Nanobody variants against a Bacillales quinol monooxygenase

The target was a quinol monooxygenase from Bacillales.

Target sequence: MEKFGIYGKLIAKEGEREQLEAILLEAAESLQNHDDCELYLVSVAPEDSNAVYVYEVWSSENAHQASLSLKSTQTLIQRAKPILAGMERISTLVPRGGKGI

Starting nanobody, numbered sequentially along the chain: QLQLVETGGGLVKPGGSLRLSCVVSGFTVSESDMAWVRQAPGKELEWVSSIKPREGRTYYEDSVKGRFTISTDNAKNTLYLQMSSLKPEDTAVYYCARIISFSVFMGYDHWGQGTQVTVSS

In silico complex, binder last:
Amino acid sequence: MEKFGIYGKLIAKEGEREQLEAILLEAAESLQNHDDCELYLVSVAPEDSNAVYVYEVWSSENAHQASLSLKSTQTLIQRAKPILAGMERISTLVPRGGKGI
Amino acid sequence: QLQLVETGGGLVKPGGSLRLSCVVSGFTVSESDMAWVRQAPGKELEWVSSIKPREGRTYYEDSVKGRFTISTDNAKNTLYLQMSSLKPEDTAVYYCARIISFSVFMGYDHWGQGTQVTVSS
């Protein structure tokens, strides 16, 4: 079954990037025991002051669909929505392997 | 105001069939990613099926694949779940939900009040 990769960024309202980053890091922590999530990487770019980047790898696209019903996912979405200005999906990817996965 | 109203639940015997309906107001079902989710007593919410109309794709949790079919009627702004070969483990409250896709940060932003499905002899 093909792995499912998704790369994008969430754009915080002015002054809210640090809180958005914290919320996404909590999402990553909540996934520590979810074997279907193979990678959940939260990053920032110094030149993009309101954005938080996320790269996810899931064991399948169905596994990613199922993750939407996790209580932890729903809670974090509700916390993030008031401080979001936008988002952008950079790419959907088929992970082929690599170090760390 | 966004509203999602589930109907069509009930008591059925194992092997039986039901069709659940989710009538939507406040947004267009044919332009939205939608899901059916369920919750059995004392259990966590479980994803059942999704439809992504712009991708032309449907998705099913492994235990319902081949037995359940998700669809829409765009003229009635309604989402359906056709359930067949029902088993006692399908007993749950079923919810329809709109999927909000924030790129990598996806989830459900609205759902209905649910409809009870009980599969029992």

All structures and binding outcomes here were computed predictions, not laboratory measurements.

Trial 1 put leucine in place of Phe102 in the binder's CDR3, and predicted binding was essentially unchanged. Either hydrophobic side chain lay against the target's Met87, and a new contact between binder Ser103 and target Glu88 made no evident difference. The starting design remained the baseline.

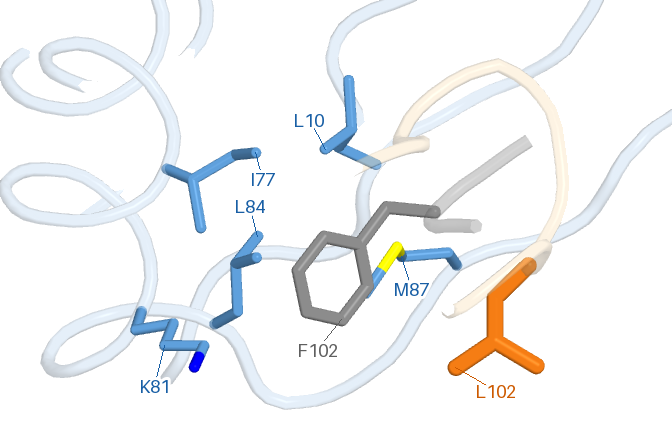
Leucine (orange) in place of Phe102 (gray), with target residues in blue, including Lys81, Leu84 and Met87. These views use one predicted model apiece and draw its polar contacts as dashes; the description keeps to bonds found in a majority of the models.

Trial 2 combined lysine in place of Arg57 in CDR2 with methionine in place of Phe105 in CDR3, and predicted binding improved. Lysine preserved the salt bridge to target Glu61. Methionine still met the target's Leu10, Leu76 and Ile77, but exchanged Leu24 and Ala80 for Met87. A flexible chain may have fitted this hydrophobic patch better than a rigid ring, although neither substitution was tested alone. Both entered the baseline.

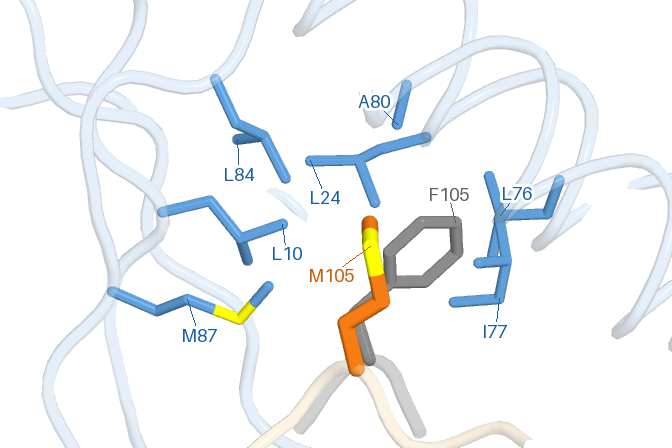
Methionine in place of Phe105, among target residues including Leu10, Leu76, Ile77 and Met87.

Trial 3 paired threonine in place of Tyr59 in CDR2 with aspartate in place of Gly107 in CDR3, for a large predicted loss. Tyr59 had hydrogen-bonded to target Glu61 and rested against both it and Gln65, while Gly107 had grazed target Leu68 and Ile77. The variant could not be placed reliably on the target, and the loss could not be assigned to either substitution.

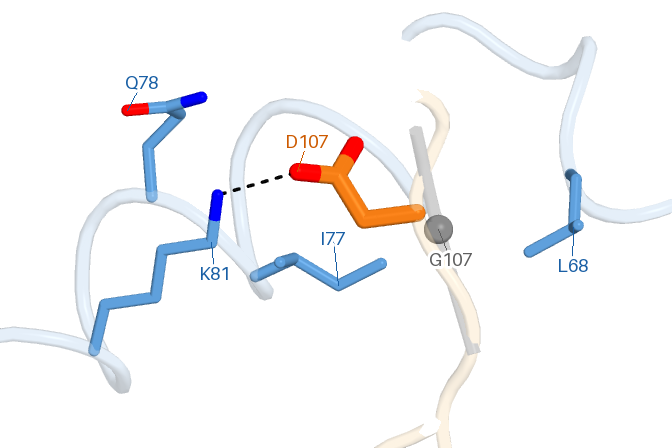
Aspartate in place of Gly107, with target Leu68, Ile77, Gln78 and Lys81.

In trial 4, serine in place of Glu55 in CDR2 left computed binding about where it was. The glutamate had been close to the like charge of target Glu61, whereas serine made no consistent contact. The apparent repulsion probably cost little, and the baseline kept Glu55.

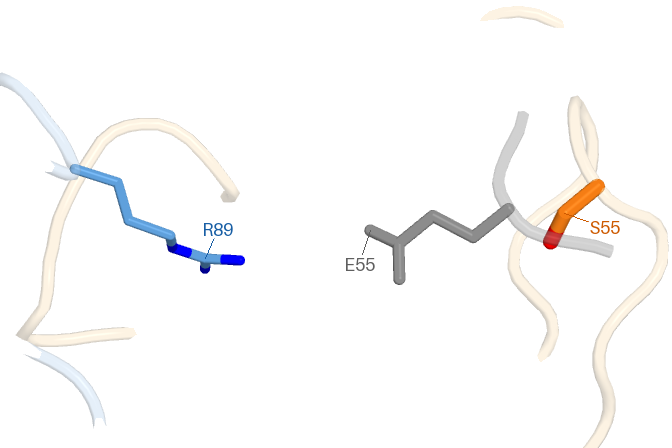
Serine in place of Glu55, shown with target Arg89.

Trial 5 tested asparagine in place of Gly107, and computed binding went down. Glycine had brushed the target's Leu68 and Ile77, and asparagine made equally faint contact with Leu68 and Lys81. These contacts did not explain the loss; the loop may have needed glycine's small size or backbone freedom.

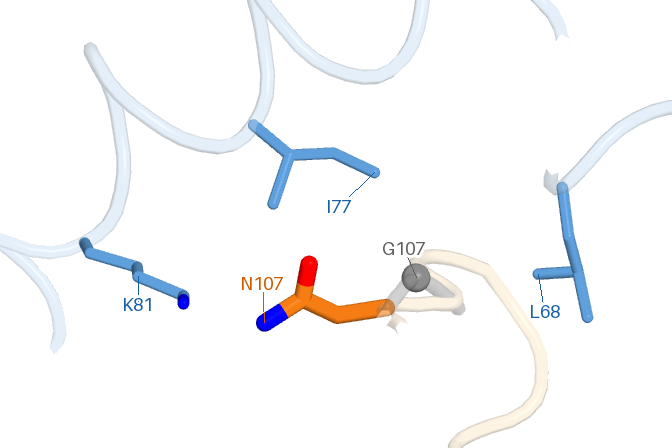
Asparagine in place of Gly107, with target Leu68, Ile77 and Lys81.

Trial 6 put histidine in place of Lys52 in CDR2 and aspartate in place of Gly107, and predicted binding was greatly reduced. Lys52 had formed a salt bridge with target Glu61, which a shorter, mostly neutral histidine would be unlikely to reproduce. No dependable binding arrangement emerged. Sharing that result with trial 3 cast suspicion on Asp107, though neither trial isolated it.

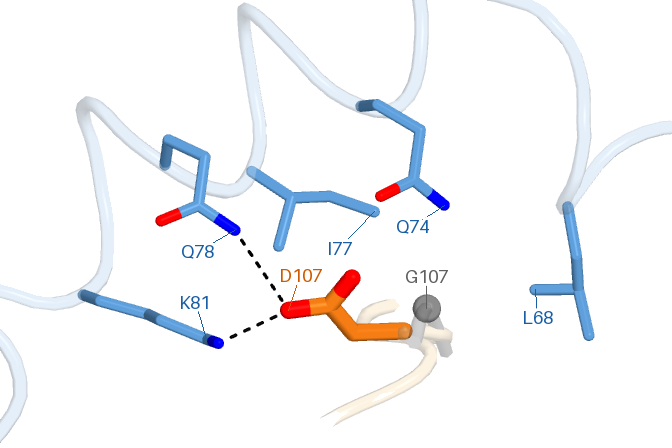
Aspartate in place of Gly107, with target Leu68, Gln74, Ile77, Gln78 and Lys81.

In trial 7, phenylalanine in place of Tyr59 was predicted to stabilize the complex. Removing the hydroxyl gave up a hydrogen bond to target Glu61, but the ring stayed against Glu61 and Gln65. That bond may not have repaid the cost of stripping water from the polar groups, leaving the ring's packing as the useful part. Phe59 joined the baseline.

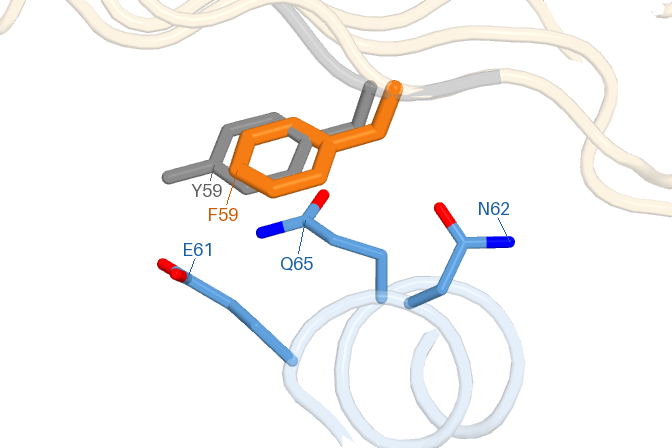
Phenylalanine in place of Tyr59, beside target Glu61, Asn62 and Gln65.

Trial 8 made two CDR3 substitutions, phenylalanine in place of Ser103 and arginine in place of Gly107, and predicted binding was reduced. Both original residues had only skimmed the target. Phe103 now lay against target Gly8, Lys9, Leu10 and Val54, and Arg107 hydrogen-bonded to the backbone and side chain of target His64. However, binder Val104 lost target Val54, and binder Tyr108 lost target Ser69, suggesting that the added bulk at one or both positions disturbed the loop.

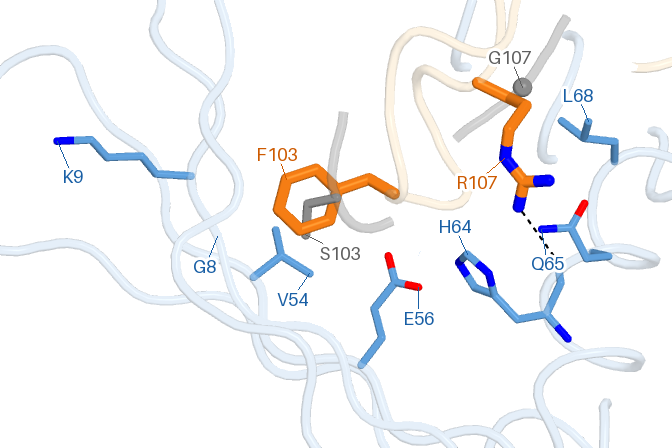
Phenylalanine in place of Ser103 and arginine in place of Gly107, with target residues including Gly8, Lys9, Val54 and His64.

Trial 9, with isoleucine in place of Gly107, gave a predicted loss. Isoleucine made fuller contact with target Ile77 than glycine had, and binder Glu44 and Ser103 picked up target Lys71 and Glu88, respectively. In exchange, binder Met105 came away from target Ala80, and binder Tyr108 from target Ser69. Even a hydrophobic side chain here seemed to fit only at its neighbours' expense, so glycine stayed.

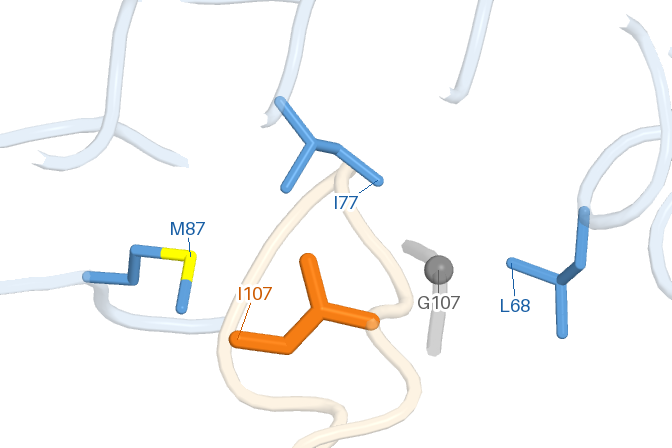
Isoleucine in place of Gly107, with target Leu68, Ile77 and Met87.

Trial 10 returned to leucine in place of Phe102 and produced a large predicted gain. Phenylalanine had contacted target Leu84 and Met87; leucine kept both and added Lys81, while binder Ser103 settled against target Leu10. The smaller side chain may have let the loop seat more closely. The same substitution had been neutral in trial 1, so its value apparently depended on one or more of the intervening changes. Leu102 was carried forward.

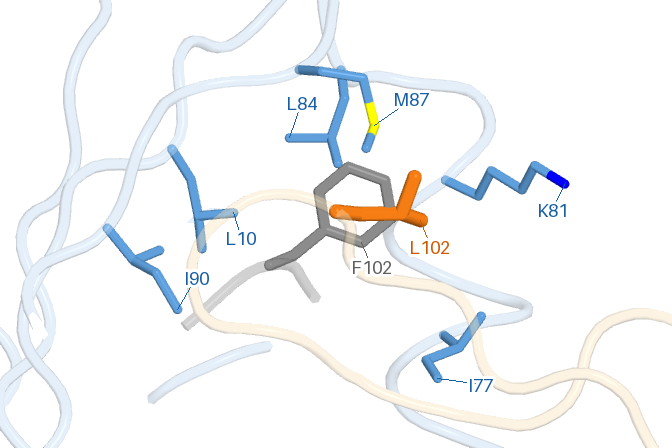
Leucine in place of Phe102, with target residues including Leu10, Lys81, Leu84 and Met87.

Trial 11 combined asparagine in place of Lys52 with phenylalanine in place of Leu102, and computed binding fell sharply. Position 52 lost its salt bridge to target Glu61, and binder Ser50 lost its packing against target Gln65. Phenylalanine retained all of leucine's partners and added target Ile77, so its contacts showed no obvious defect, though trial 10 suggested that the reversal contributed.

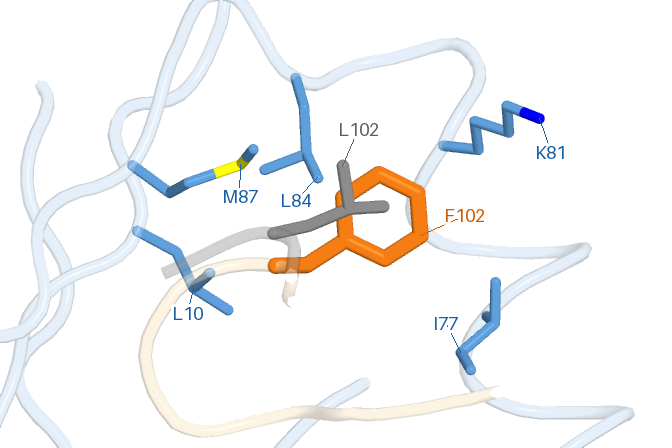
Phenylalanine in place of Leu102, with target residues including Ile77, Lys81, Leu84 and Met87.

With leucine in place of Phe59 in trial 12, predicted binding was about the same. Leucine covered target Glu61 and Gln65 as the ring had, suggesting that aromatic character was dispensable. Binder Lys57 gained packing against Glu61 and binder Tyr108 a hydrogen bond to target Ser69, while binder Ser50 lost packing against Gln65. The baseline retained Phe59.

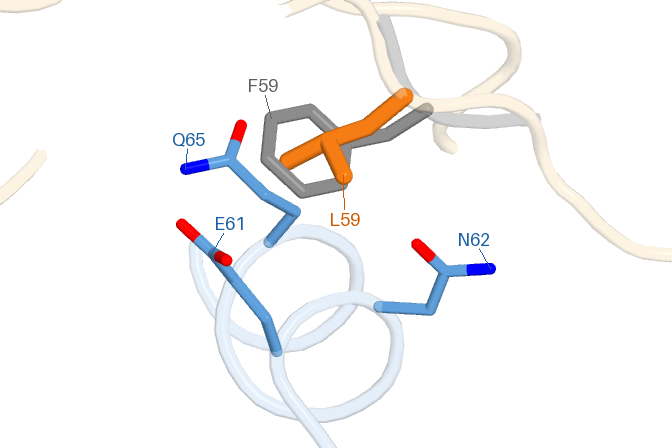
Leucine in place of Phe59, beside target Glu61, Asn62 and Gln65.

In trial 13, asparagine in place of Phe59 was predicted to destabilize the complex. The ring's packing against target Glu61 and Gln65 gave way to glancing contact with Glu61 and Asn62. Binder Leu102 reached target Ile77 and binder Tyr108 hydrogen-bonded to target Ser69, without making up the difference. Position 59 appeared to need more nonpolar surface than a short amide offered.

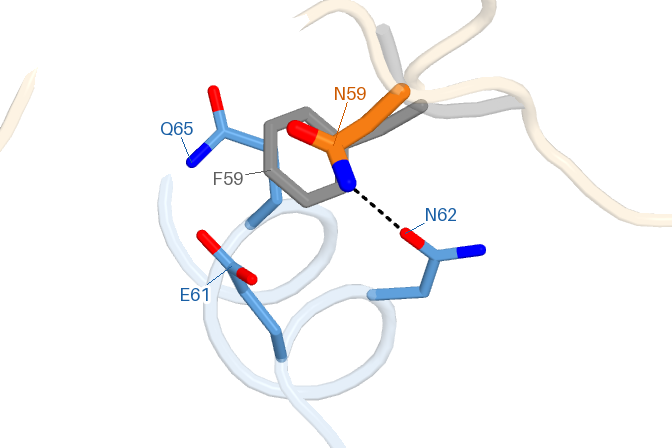
Asparagine in place of Phe59, beside target Glu61, Asn62 and Gln65.

Trial 14 put proline in place of Met106 in CDR3, and the predicted loss was large. Proline still touched target His64 and Leu68, and binder Phe59 and Met105 gained target Asn62 and Ile77, respectively. But binder Leu102 lost target Lys81, and binder Ser103 lost both its hydrogen bond to the target's Lys9 backbone and its contact with Leu10. Proline's constrained backbone probably reshaped the loop.

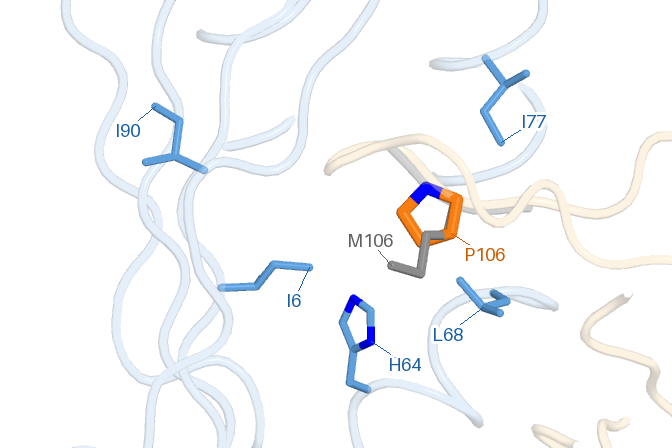
Proline in place of Met106, with target residues including His64, Leu68 and Ile77.

Trial 15 tested glutamine in place of Ile99 in CDR3, and computed binding dropped steeply. Glutamine kept isoleucine's contact with target Leu68 and added a hydrogen bond to target Gln65. Yet the same Leu102 and Ser103 contacts disappeared as in trial 14, and binder Lys52 came near the like charge of target Arg89. The compact, branched isoleucine may have braced the loop from its base.

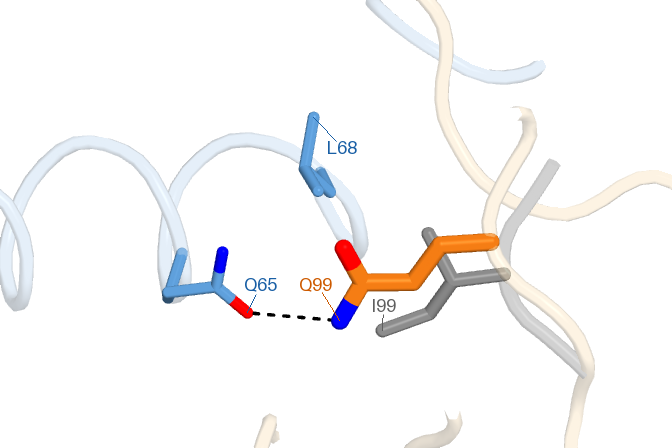
Glutamine in place of Ile99, with target Gln65 and Leu68.

In trial 16, aspartate in place of Ser50 in CDR2 greatly reduced predicted binding. Serine had nestled against target Gln65 and hydrogen-bonded to it. The variant had no trustworthy position on the target, so the cause was uncertain. A carboxylate would be costly to bury, however, and could not donate a hydrogen bond as the hydroxyl could.

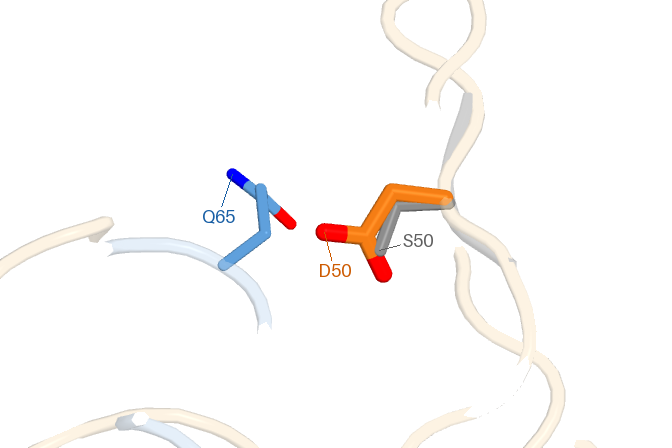
Aspartate in place of Ser50, with target Gln65, shown by laying the variant onto the baseline's pose.

Trial 17 introduced tryptophan in place of Ser103, which was predicted to destabilize the complex severely. The ring lay against target Leu10 and Met87, but serine's hydrogen bond to the target's Lys9 backbone was gone. Binder Leu102 also lost target Lys81, and binder Val104 lost target Tyr7. As with phenylalanine in trial 8, a large ring may have crowded the loop where it met the target's strand.

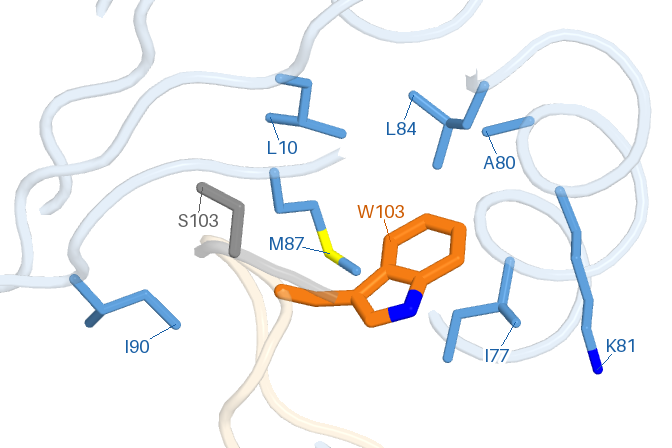
Tryptophan in place of Ser103, with target residues including Leu10, Lys81 and Met87.

Trial 18 tested asparagine in place of Lys52 on its own, and computed binding went down. The short, neutral side chain found no lasting partner to replace the salt bridge with target Glu61, and binder Ser50 lost packing against target Gln65. Binder Met105 gained target Ile77 and binder Glu55 no longer sat near Glu61, but neither change compensated. The loss was smaller than in trial 11, consistent with both Lys52 and Leu102 contributing.

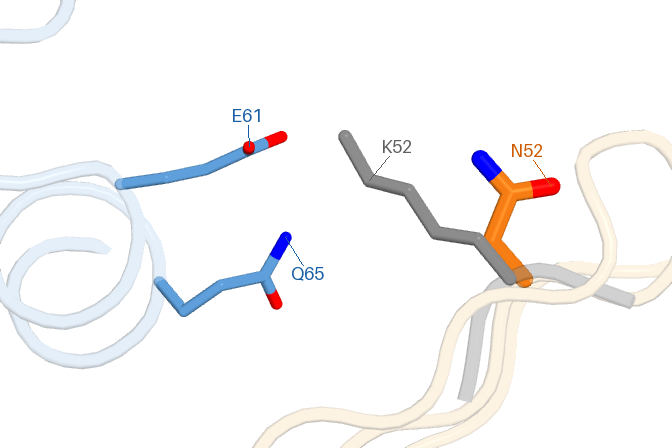
Asparagine in place of Lys52, with target Glu61 and Gln65.

Trial 19 put phenylalanine in place of Ile99 and brought a large predicted loss. The ring reached target Gln65 as well as Leu68, but the nanobody shifted on the target. Binder Ile100 gained target Met87, while binder Ser50 and Leu102 lost their packing against target Gln65 and Lys81, respectively, and binder Ser103 lost its hydrogen bond to the Lys9 backbone. With glutamine also disfavored, isoleucine's shape seemed to matter beyond its hydrophobicity.

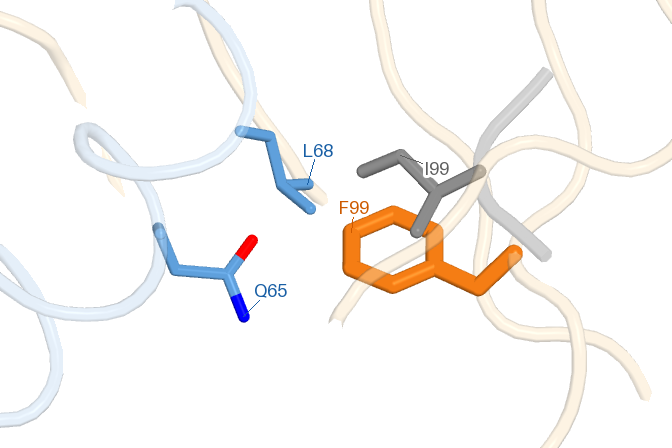
Phenylalanine in place of Ile99, with target Gln65 and Leu68.

The best design overall was that of trial 10, with predicted binding greatly improved over the start. It carried lysine in place of Arg57, phenylalanine in place of Tyr59, leucine in place of Phe102 and methionine in place of Phe105.

Final sequence: QLQLVETGGGLVKPGGSLRLSCVVSGFTVSESDMAWVRQAPGKELEWVSSIKPREGKTFYEDSVKGRFTISTDNAKNTLYLQMSSLKPEDTAVYYCARIISLSVMMGYDHWGQGTQVTVSS

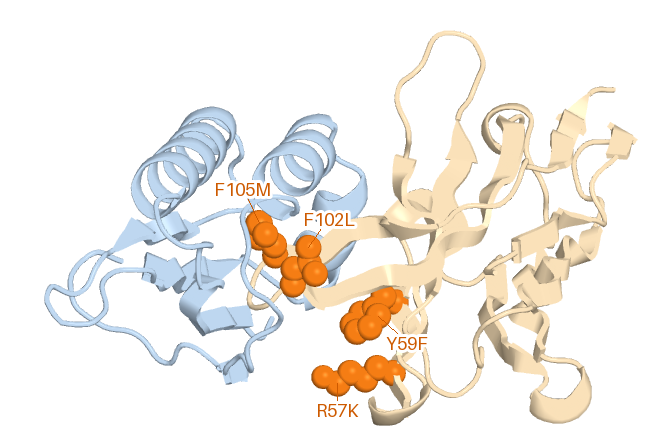
The whole final complex, with the target pale blue, the binder pale orange and the side chains that differ from the start as orange spheres.

The predictions favored a largely hydrophobic CDR3 in this confidently modelled interface. Binder Leu102 lay against target Lys81, Leu84 and Met87; binder Val104 against target Tyr7, Gly8, Val54 and Ile90; and binder Met105 against target Leu10, Leu24, Leu76 and Ala80. The binder's Ile99, Met106 and Tyr108 gathered around target Leu68. Between these, small residues were preferred: serine at 103, bonding to the target's Lys9 backbone, and glycine at 107.

Along the target's helix at Glu61 and Gln65, the predictions favored a lysine at binder position 52 to pair with Glu61, joined by a second positive charge at 57. They also favored nonpolar phenylalanine or leucine at 59 and a small, neutral serine at 50. Binder framework residues Trp47 and Tyr60 met target Asn62, though neither was varied. The changes to avoid, by these predictions, were an acid at 50, loss of the charge at 52, a short polar residue at 59, glutamine or phenylalanine at 99, a large ring at 103, proline at 106 and a side chain at 107. Above all, the predictions favored keeping CDR3 seated as a whole over adding contacts at any one position.